# Substitutions in a nanobody designed against an Elstera TfoX domain

The target was the TfoX N-terminal domain-containing protein from Elstera.

Target sequence: MAKPLPAPVSAAVLLLQVCLADQGEVRPRGMFGGYGFYLDDKIFGLWLYDGLFLKVDAQTKARFADAGFSPFDYTNDKGTLVTMPYYRIPMDQQAPDTLGPWVRLAVDAAKRSPSKVKKR

Starting nanobody, numbered sequentially along the chain: QVQLQESGGGLVQAGGSLRLSCAASGSIYNLIEAGWYRQAPGKQRELLASIRGDGSTNYADSVKDRFTISRDNAKNTVYLQINSLKPEDTAVYYCNSLYNDGDDELPDYWGQGTQVTVSS

Here is the predicted structure of the unmutated complex.
Amino acid sequence: MAKPLPAPVSAAVLLLQVCLADQGEVRPRGMFGGYGFYLDDKIFGLWLYDGLFLKVDAQTKARFADAGFSPFDYTNDKGTLVTMPYYRIPMDQQAPDTLGPWVRLAVDAAKRSPSKVKKR
Amino acid sequence: QVQLQESGGGLVQAGGSLRLSCAASGSIYNLIEAGWYRQAPGKQRELLASIRGDGSTNYADSVKDRFTISRDNAKNTVYLQINSLKPEDTAVYYCNSLYNDGDDELPDYWGQGTQVTVSS
């Protein structure tokens, strides 16, 4: 039997779906400690560390930074800080009319992203 | 692709110990975070311990002082040492890992689980 989504994740899926209306189905996929959110098999968001993160790229990153949102960073085993192309959306920005523009930017960034960088 | 395989479970008497292993295979660039979870019958899946790429760890209060997470970077293996086992520790234990593979994507990988049964 497929496991049910945790309540906060189910709520996030519904919120994201409202923001995207008829643009396609938001599909959650399990990951470490959370979920990835996909539209048309492209990841555009994360539920991780009890928070919502939305994808950015070179065209959109400054908007998220200027809004004061924090990037997803981690430190690797060599001590190097690595920044992933995701920003956390504070809870006070998660109403549908406020969140919608951020979600659209994230979906646009996801659509621009190549599927794999292994084209090297 | 990365694949995860748990091992090290089994039947053990109360007070005993086991070392669970989660071996990752495939292409891996950086570990962002790995964790061990458990799910007992009729209960929700519970995060027990996690280890980040820089080696820092976090533990659920329910298992602090009895469980230890560690990683062997050369073998891409994450371990959970589980000591002073009690019958209430009986569950299926899962590992999950978040790896950066050099792309914008954050692939999510889970193992199939390993059963731990603690007899009184």

All structures and effects on binding are estimates from a structure prediction model, and none was measured.

## The base of CDR3 and the surface facing target F32

In step 1, the binder substitutions N96->W/S97->N gave a poorer predicted binder than the starting sequence, which was retained. N96, in CDR3, had lain against target F32 and hydrogen-bonded to its backbone, while S97 only grazed it. The variant could not be placed reliably, perhaps because tryptophan crowded this spot.

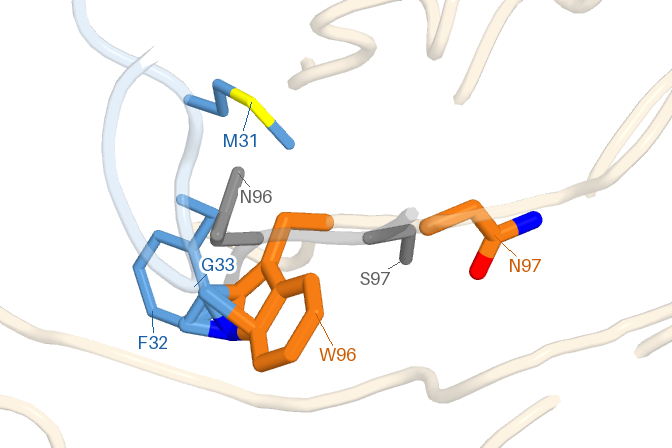
N96->W/S97->N near target M31, F32 and G33, with old side chains in gray, new ones in orange and target residues in blue. In every panel, a dashed line is a polar contact in that particular model; the text follows the consensus of the predictions, so the two can differ.

Step 2, P107->E/D108->N in CDR3, produced a much better predicted binder and became the parent sequence. P107 had made no consistent contact, whereas E107 formed a salt bridge with target K119. N108 kept the aspartate's contact with target M31 and its hydrogen bond to the F32 backbone, but lost the G30 contact and the M31 backbone bond. Binder N100 gained contact with target Y74, and binder D104 let go of target K55, Y86 and S113. Moving a negative charge from a nonpolar patch toward a lysine may have helped, although neither substitution was tested alone.

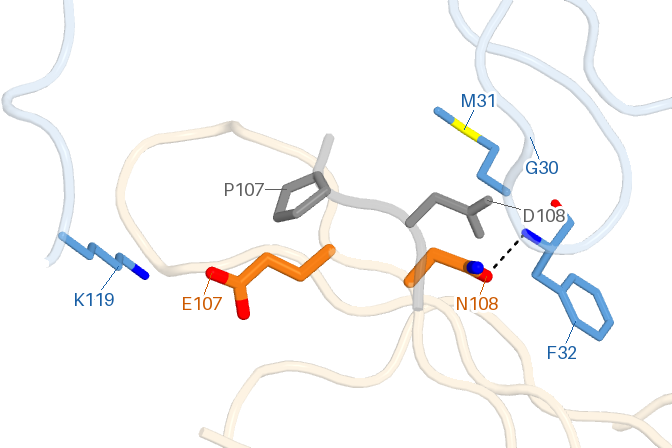
P107->E/D108->N with target G30, M31, F32 and K119.

With G35->S/S50->A, step 3 was a much poorer predicted binder. Both binder positions had faced target F32, G35 (CDR1) marginally and S50 (CDR2) closely. No dependable complex emerged, so adding a side chain at 35 or removing the hydroxyl at 50 may have disturbed the ring's seat.

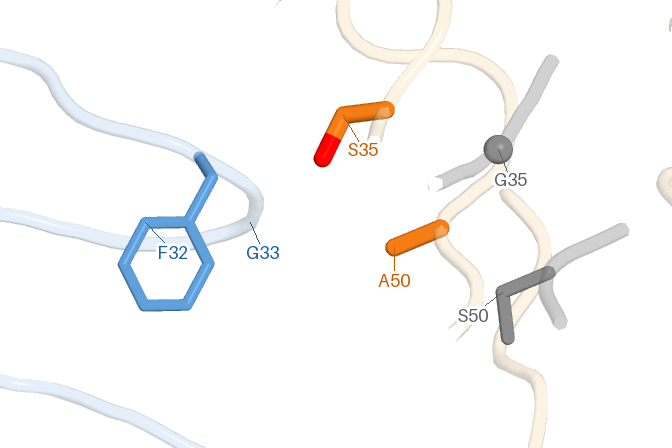
G35->S/S50->A beside target F32 and G33.

## Contacts across the three CDR loops

G53->Y/D104->V, in step 4, made a much poorer predicted binder with no trustworthy binding mode. G53 in CDR2 had skimmed target T75, N76 and D77, and D104 in CDR3 had rested on target M84 and P85. Tyrosine may not fit where the two backbones approach so closely, though valine could also have contributed.

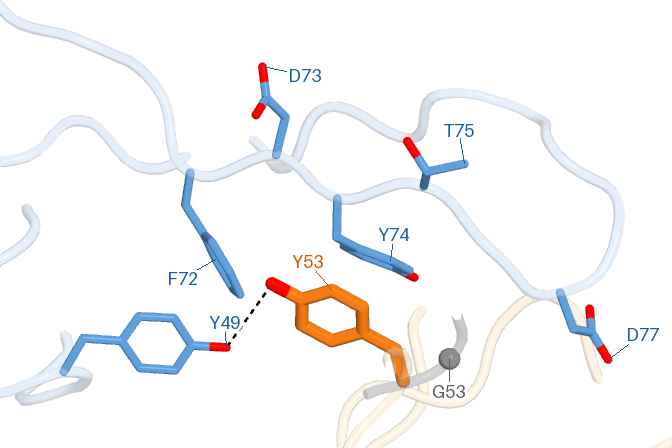
G53->Y with target Y49, Y74, T75, D77 and neighboring residues.

Step 5 combined E33->Y/E105->Q and was also a much poorer predicted binder. E33 in CDR1 had contacted target F32 and hydrogen-bonded to target Y49, while E105 in CDR3 lay against target K116. The variant's position was uncertain. Added bulk at 33 and lost charge beside a lysine were both plausible causes.

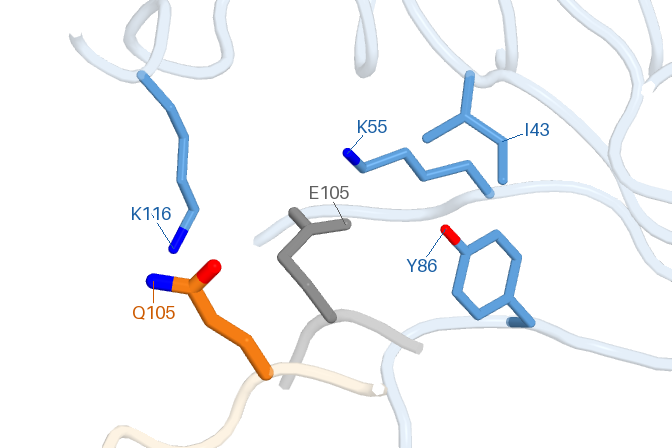
E105->Q, laid onto the earlier design's pose, with target I43, K55, Y86 and K116.

A much poorer predicted binder came from N96->Q/L106->H in step 6, again without a reliable complex. Binder N96 had touched target F32, and binder L106 had nestled among target M31, L46, F72 and M84. That greasy pocket probably suited leucine better than polar histidine, but the longer amide at 96 may have mattered too.

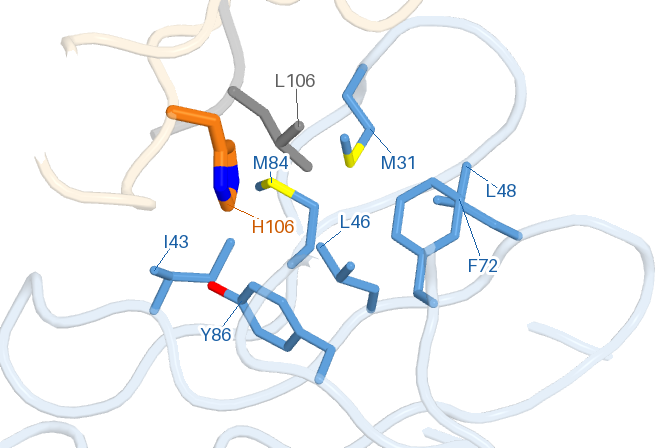
L106->H among target M31, L46, F72, M84 and nearby residues.

In step 7, the CDR1 pair N30->G/I32->D yielded a much poorer predicted binder whose orientation was unresolved. Binder N30 had only brushed target Y74, whereas binder I32 had leaned on target F72 and Y74. A carboxylate against these rings was likely unfavorable, and glycine removed a potential hydrogen-bonding group.

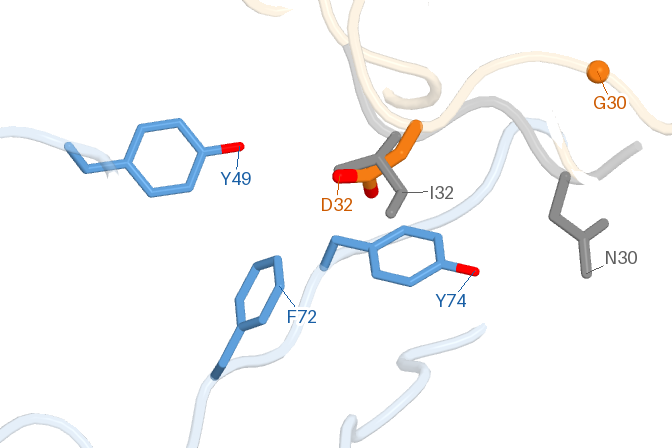
N30->G/I32->D, laid onto the earlier design's pose, with target Y49, F72 and Y74.

Step 8, A34->W/L98->Y, was likewise a much poorer predicted binder. A34 in CDR1 had lightly touched target F32, and L98 in CDR3 had sat against target M31. The lack of a credible complex suggested too little room for one or both aromatic side chains.

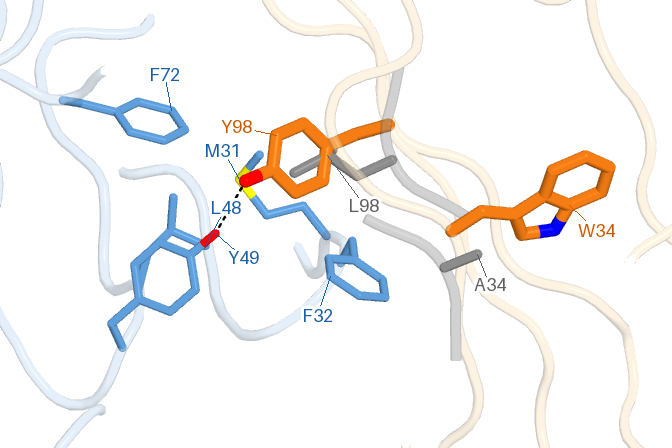
A34->W/L98->Y with target M31, F32, L48, Y49 and F72.

R52->L/D101->H left step 9 a much poorer predicted binder with no settled placement. R52 in CDR2 had made faint contact with target Y49, and D101 in CDR3 had formed a salt bridge with target K116. Histidine could not supply that negative charge, although the arginine's role was not separately tested.

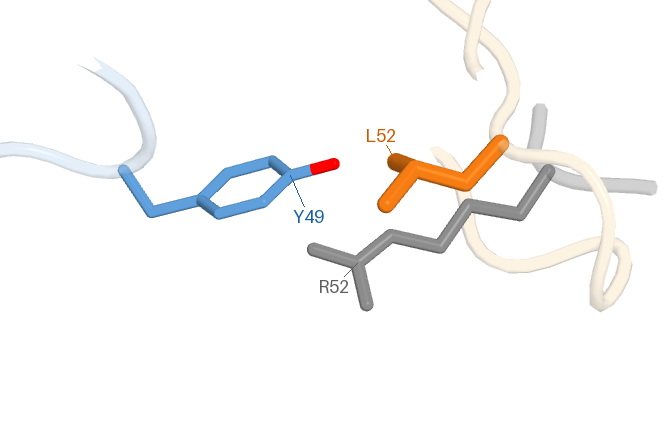
R52->L beside target Y49.

The step 10 variant, A34->S/N100->A, was a poorer predicted binder. Binder S34 remained at the fringe of target F32. Binder A100 still touched target Y74 and M84 but lacked the asparagine's hydrogen bond to Y74, and binder D103 lost its salt bridge to target K116. These polar losses may explain the decline.

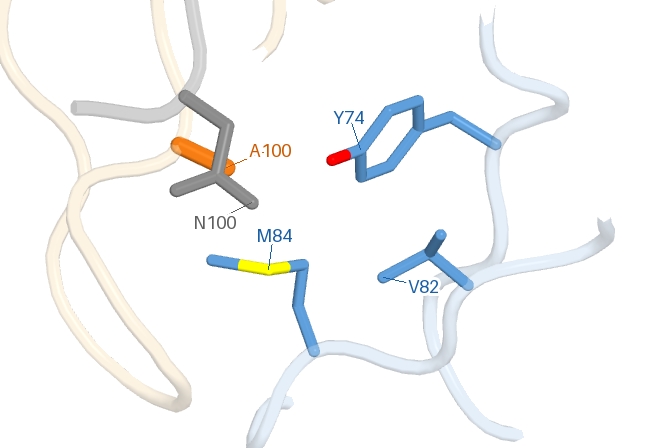
N100->A with target Y74, V82 and M84.

For N96->R/L106->A in step 11, the result was a much poorer predicted binder that could not be docked with confidence. Arginine put a long, charged side chain where binder N96 had met target F32. Alanine probably underfilled the pocket of target M31, L46, F72 and M84. The parent sequence was still that of step 2.

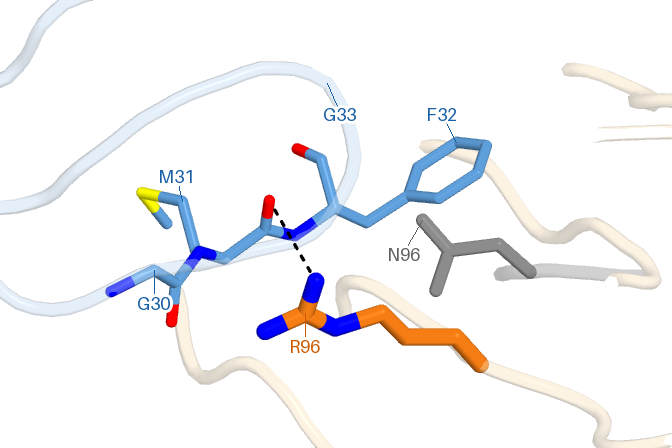
N96->R near target G30, M31, F32 and G33.

## CDR1 beside target Y74

Step 12 made the single substitution N30->D, giving a better predicted binder that became the parent sequence. Where asparagine had only brushed target Y74, aspartate hydrogen-bonded to it and sat against both Y74 and target N76. Binder framework residue N73 also gained contact with target D77. The carboxylate was presumably a stronger acceptor for the tyrosine hydroxyl.

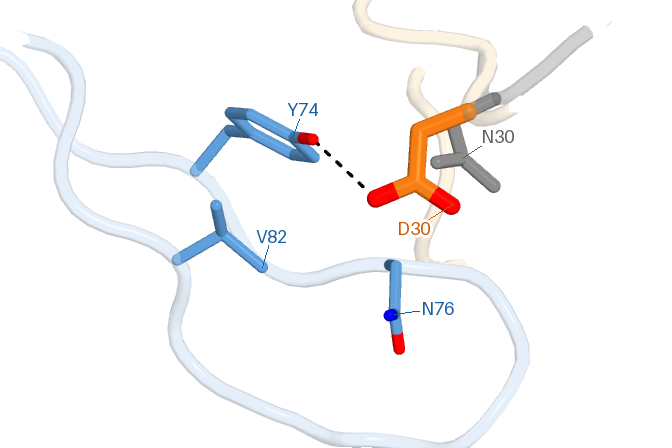
N30->D with target Y74, N76 and V82.

D30->T, in step 13, was a much poorer predicted binder and was discarded. Threonine lost the hydrogen bond and scarcely reached target Y74 or N76. Binder R52 lost its hydrogen bond to target Y49, and binder N73 its contact with target D77, although binder Y37 gained a bond to the target G33 backbone. The shorter, branched side chain apparently could not anchor this edge.

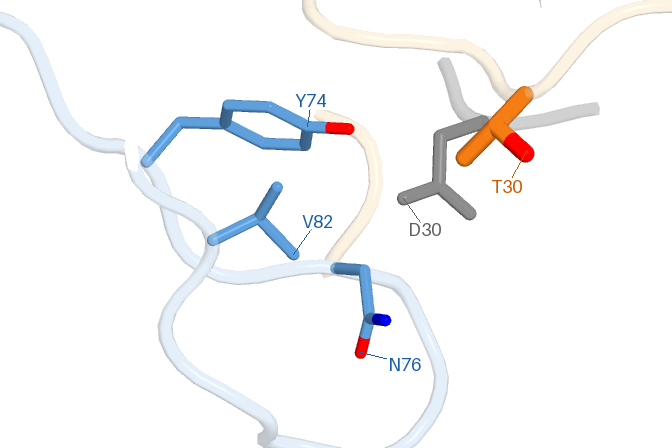
D30->T with target Y74, N76 and V82.

## CDR3 and CDR2 along the target surface

In step 14, N96->F/D104->I gave a poorer predicted binder. Binder F96 still met target F32 but could not hydrogen-bond to its backbone. Binder I104 added target M84 to the existing P85 contact, and binder N108 gained contact with target F32. The extra packing may not have made up for the lost bond.

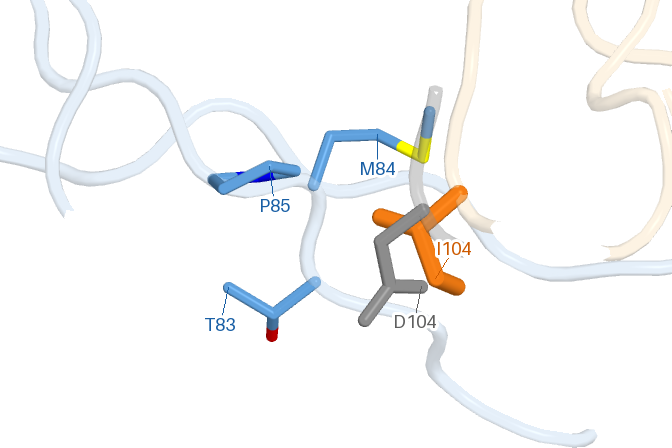
D104->I with target T83, M84 and P85.

A better predicted binder resulted from D54->G/D104->G in step 15, and it became the parent sequence. G54 in CDR2 kept the backbone hydrogen bond with target T75 while giving up packing there. G104 in CDR3 lay only loosely by target M84, P85 and Y86. Binder R71 gained a salt bridge with target D77, binder L106 gained contact with target M31, and binder R52 exchanged its hydrogen bond to target Y49 for packing. Removing an acid near target D77, or freeing either loop, may have helped.

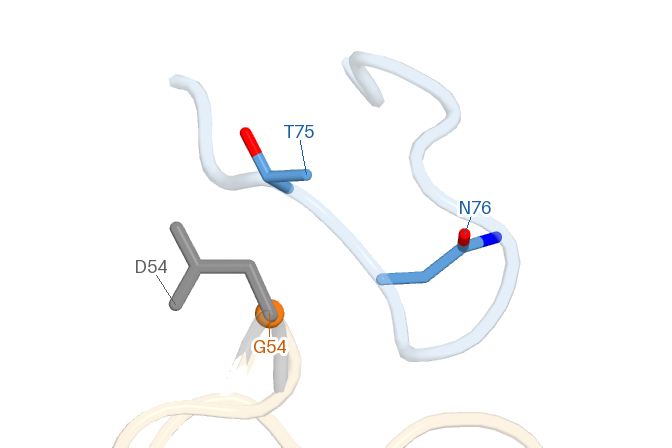
D54->G beside target T75 and N76.

Step 16, L98->S, was a poorer predicted binder and was not kept. Leucine had rested against target M31, but serine only grazed M31 and F32. Binder I32 and L106 both lost target F72, and L106 also lost target M84, suggesting that L98 supported the surrounding hydrophobic cluster.

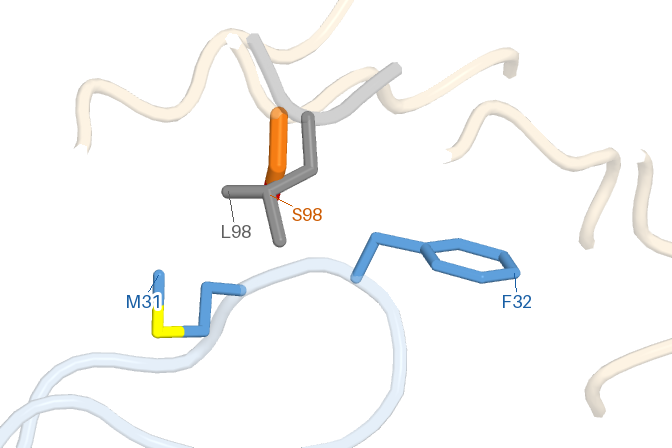
L98->S with target M31 and F32.

## The interface as a whole

The best design came from step 15 and carried N30->D/D54->G/D104->G/P107->E/D108->N. It was a much better predicted binder than the starting sequence, with a confidently modelled interface.

Final sequence: QVQLQESGGGLVQAGGSLRLSCAASGSIYDLIEAGWYRQAPGKQRELLASIRGGGSTNYADSVKDRFTISRDNAKNTVYLQINSLKPEDTAVYYCNSLYNDGDGELENYWGQGTQVTVSS

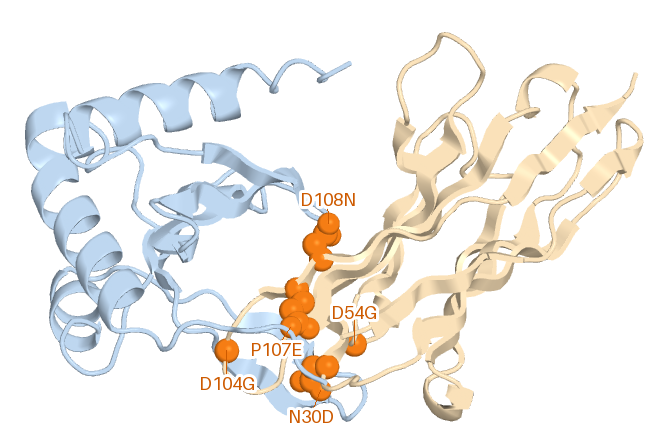
The final complex, with the target in pale blue, the binder in pale orange and side chains that differ from the start as orange spheres.

The predictions favored a hydrophobic center, with binder L98 on target M31, binder L106 among target M31, L46, F72 and M84, and binder I32 on target F72 and Y74. Binder E33, Y37, L47 and S50 surrounded target F32, while the small amides of binder N96 and N108 bonded to its backbone.

At the edges, the predictions favored hydrogen bonds from binder D30 and N100 to target Y74, and glycines at binder 53 and 54 pairing with the backbone of target D77 and T75. Acidic binder D101, D103 and E105 matched target K55, K116 and K119, and glycine was accommodated at binder 104. The salt bridge from binder E107 was absent from the final model, so its role remained uncertain.

The predictions argued against threonine at binder 30 and serine at 98. Larger residues at binder 96, bulk at 33, 34 or 53, small or polar replacements at 32 or 106, and loss of charge at 101 or 105 also appeared best avoided, although that evidence came only from paired substitutions.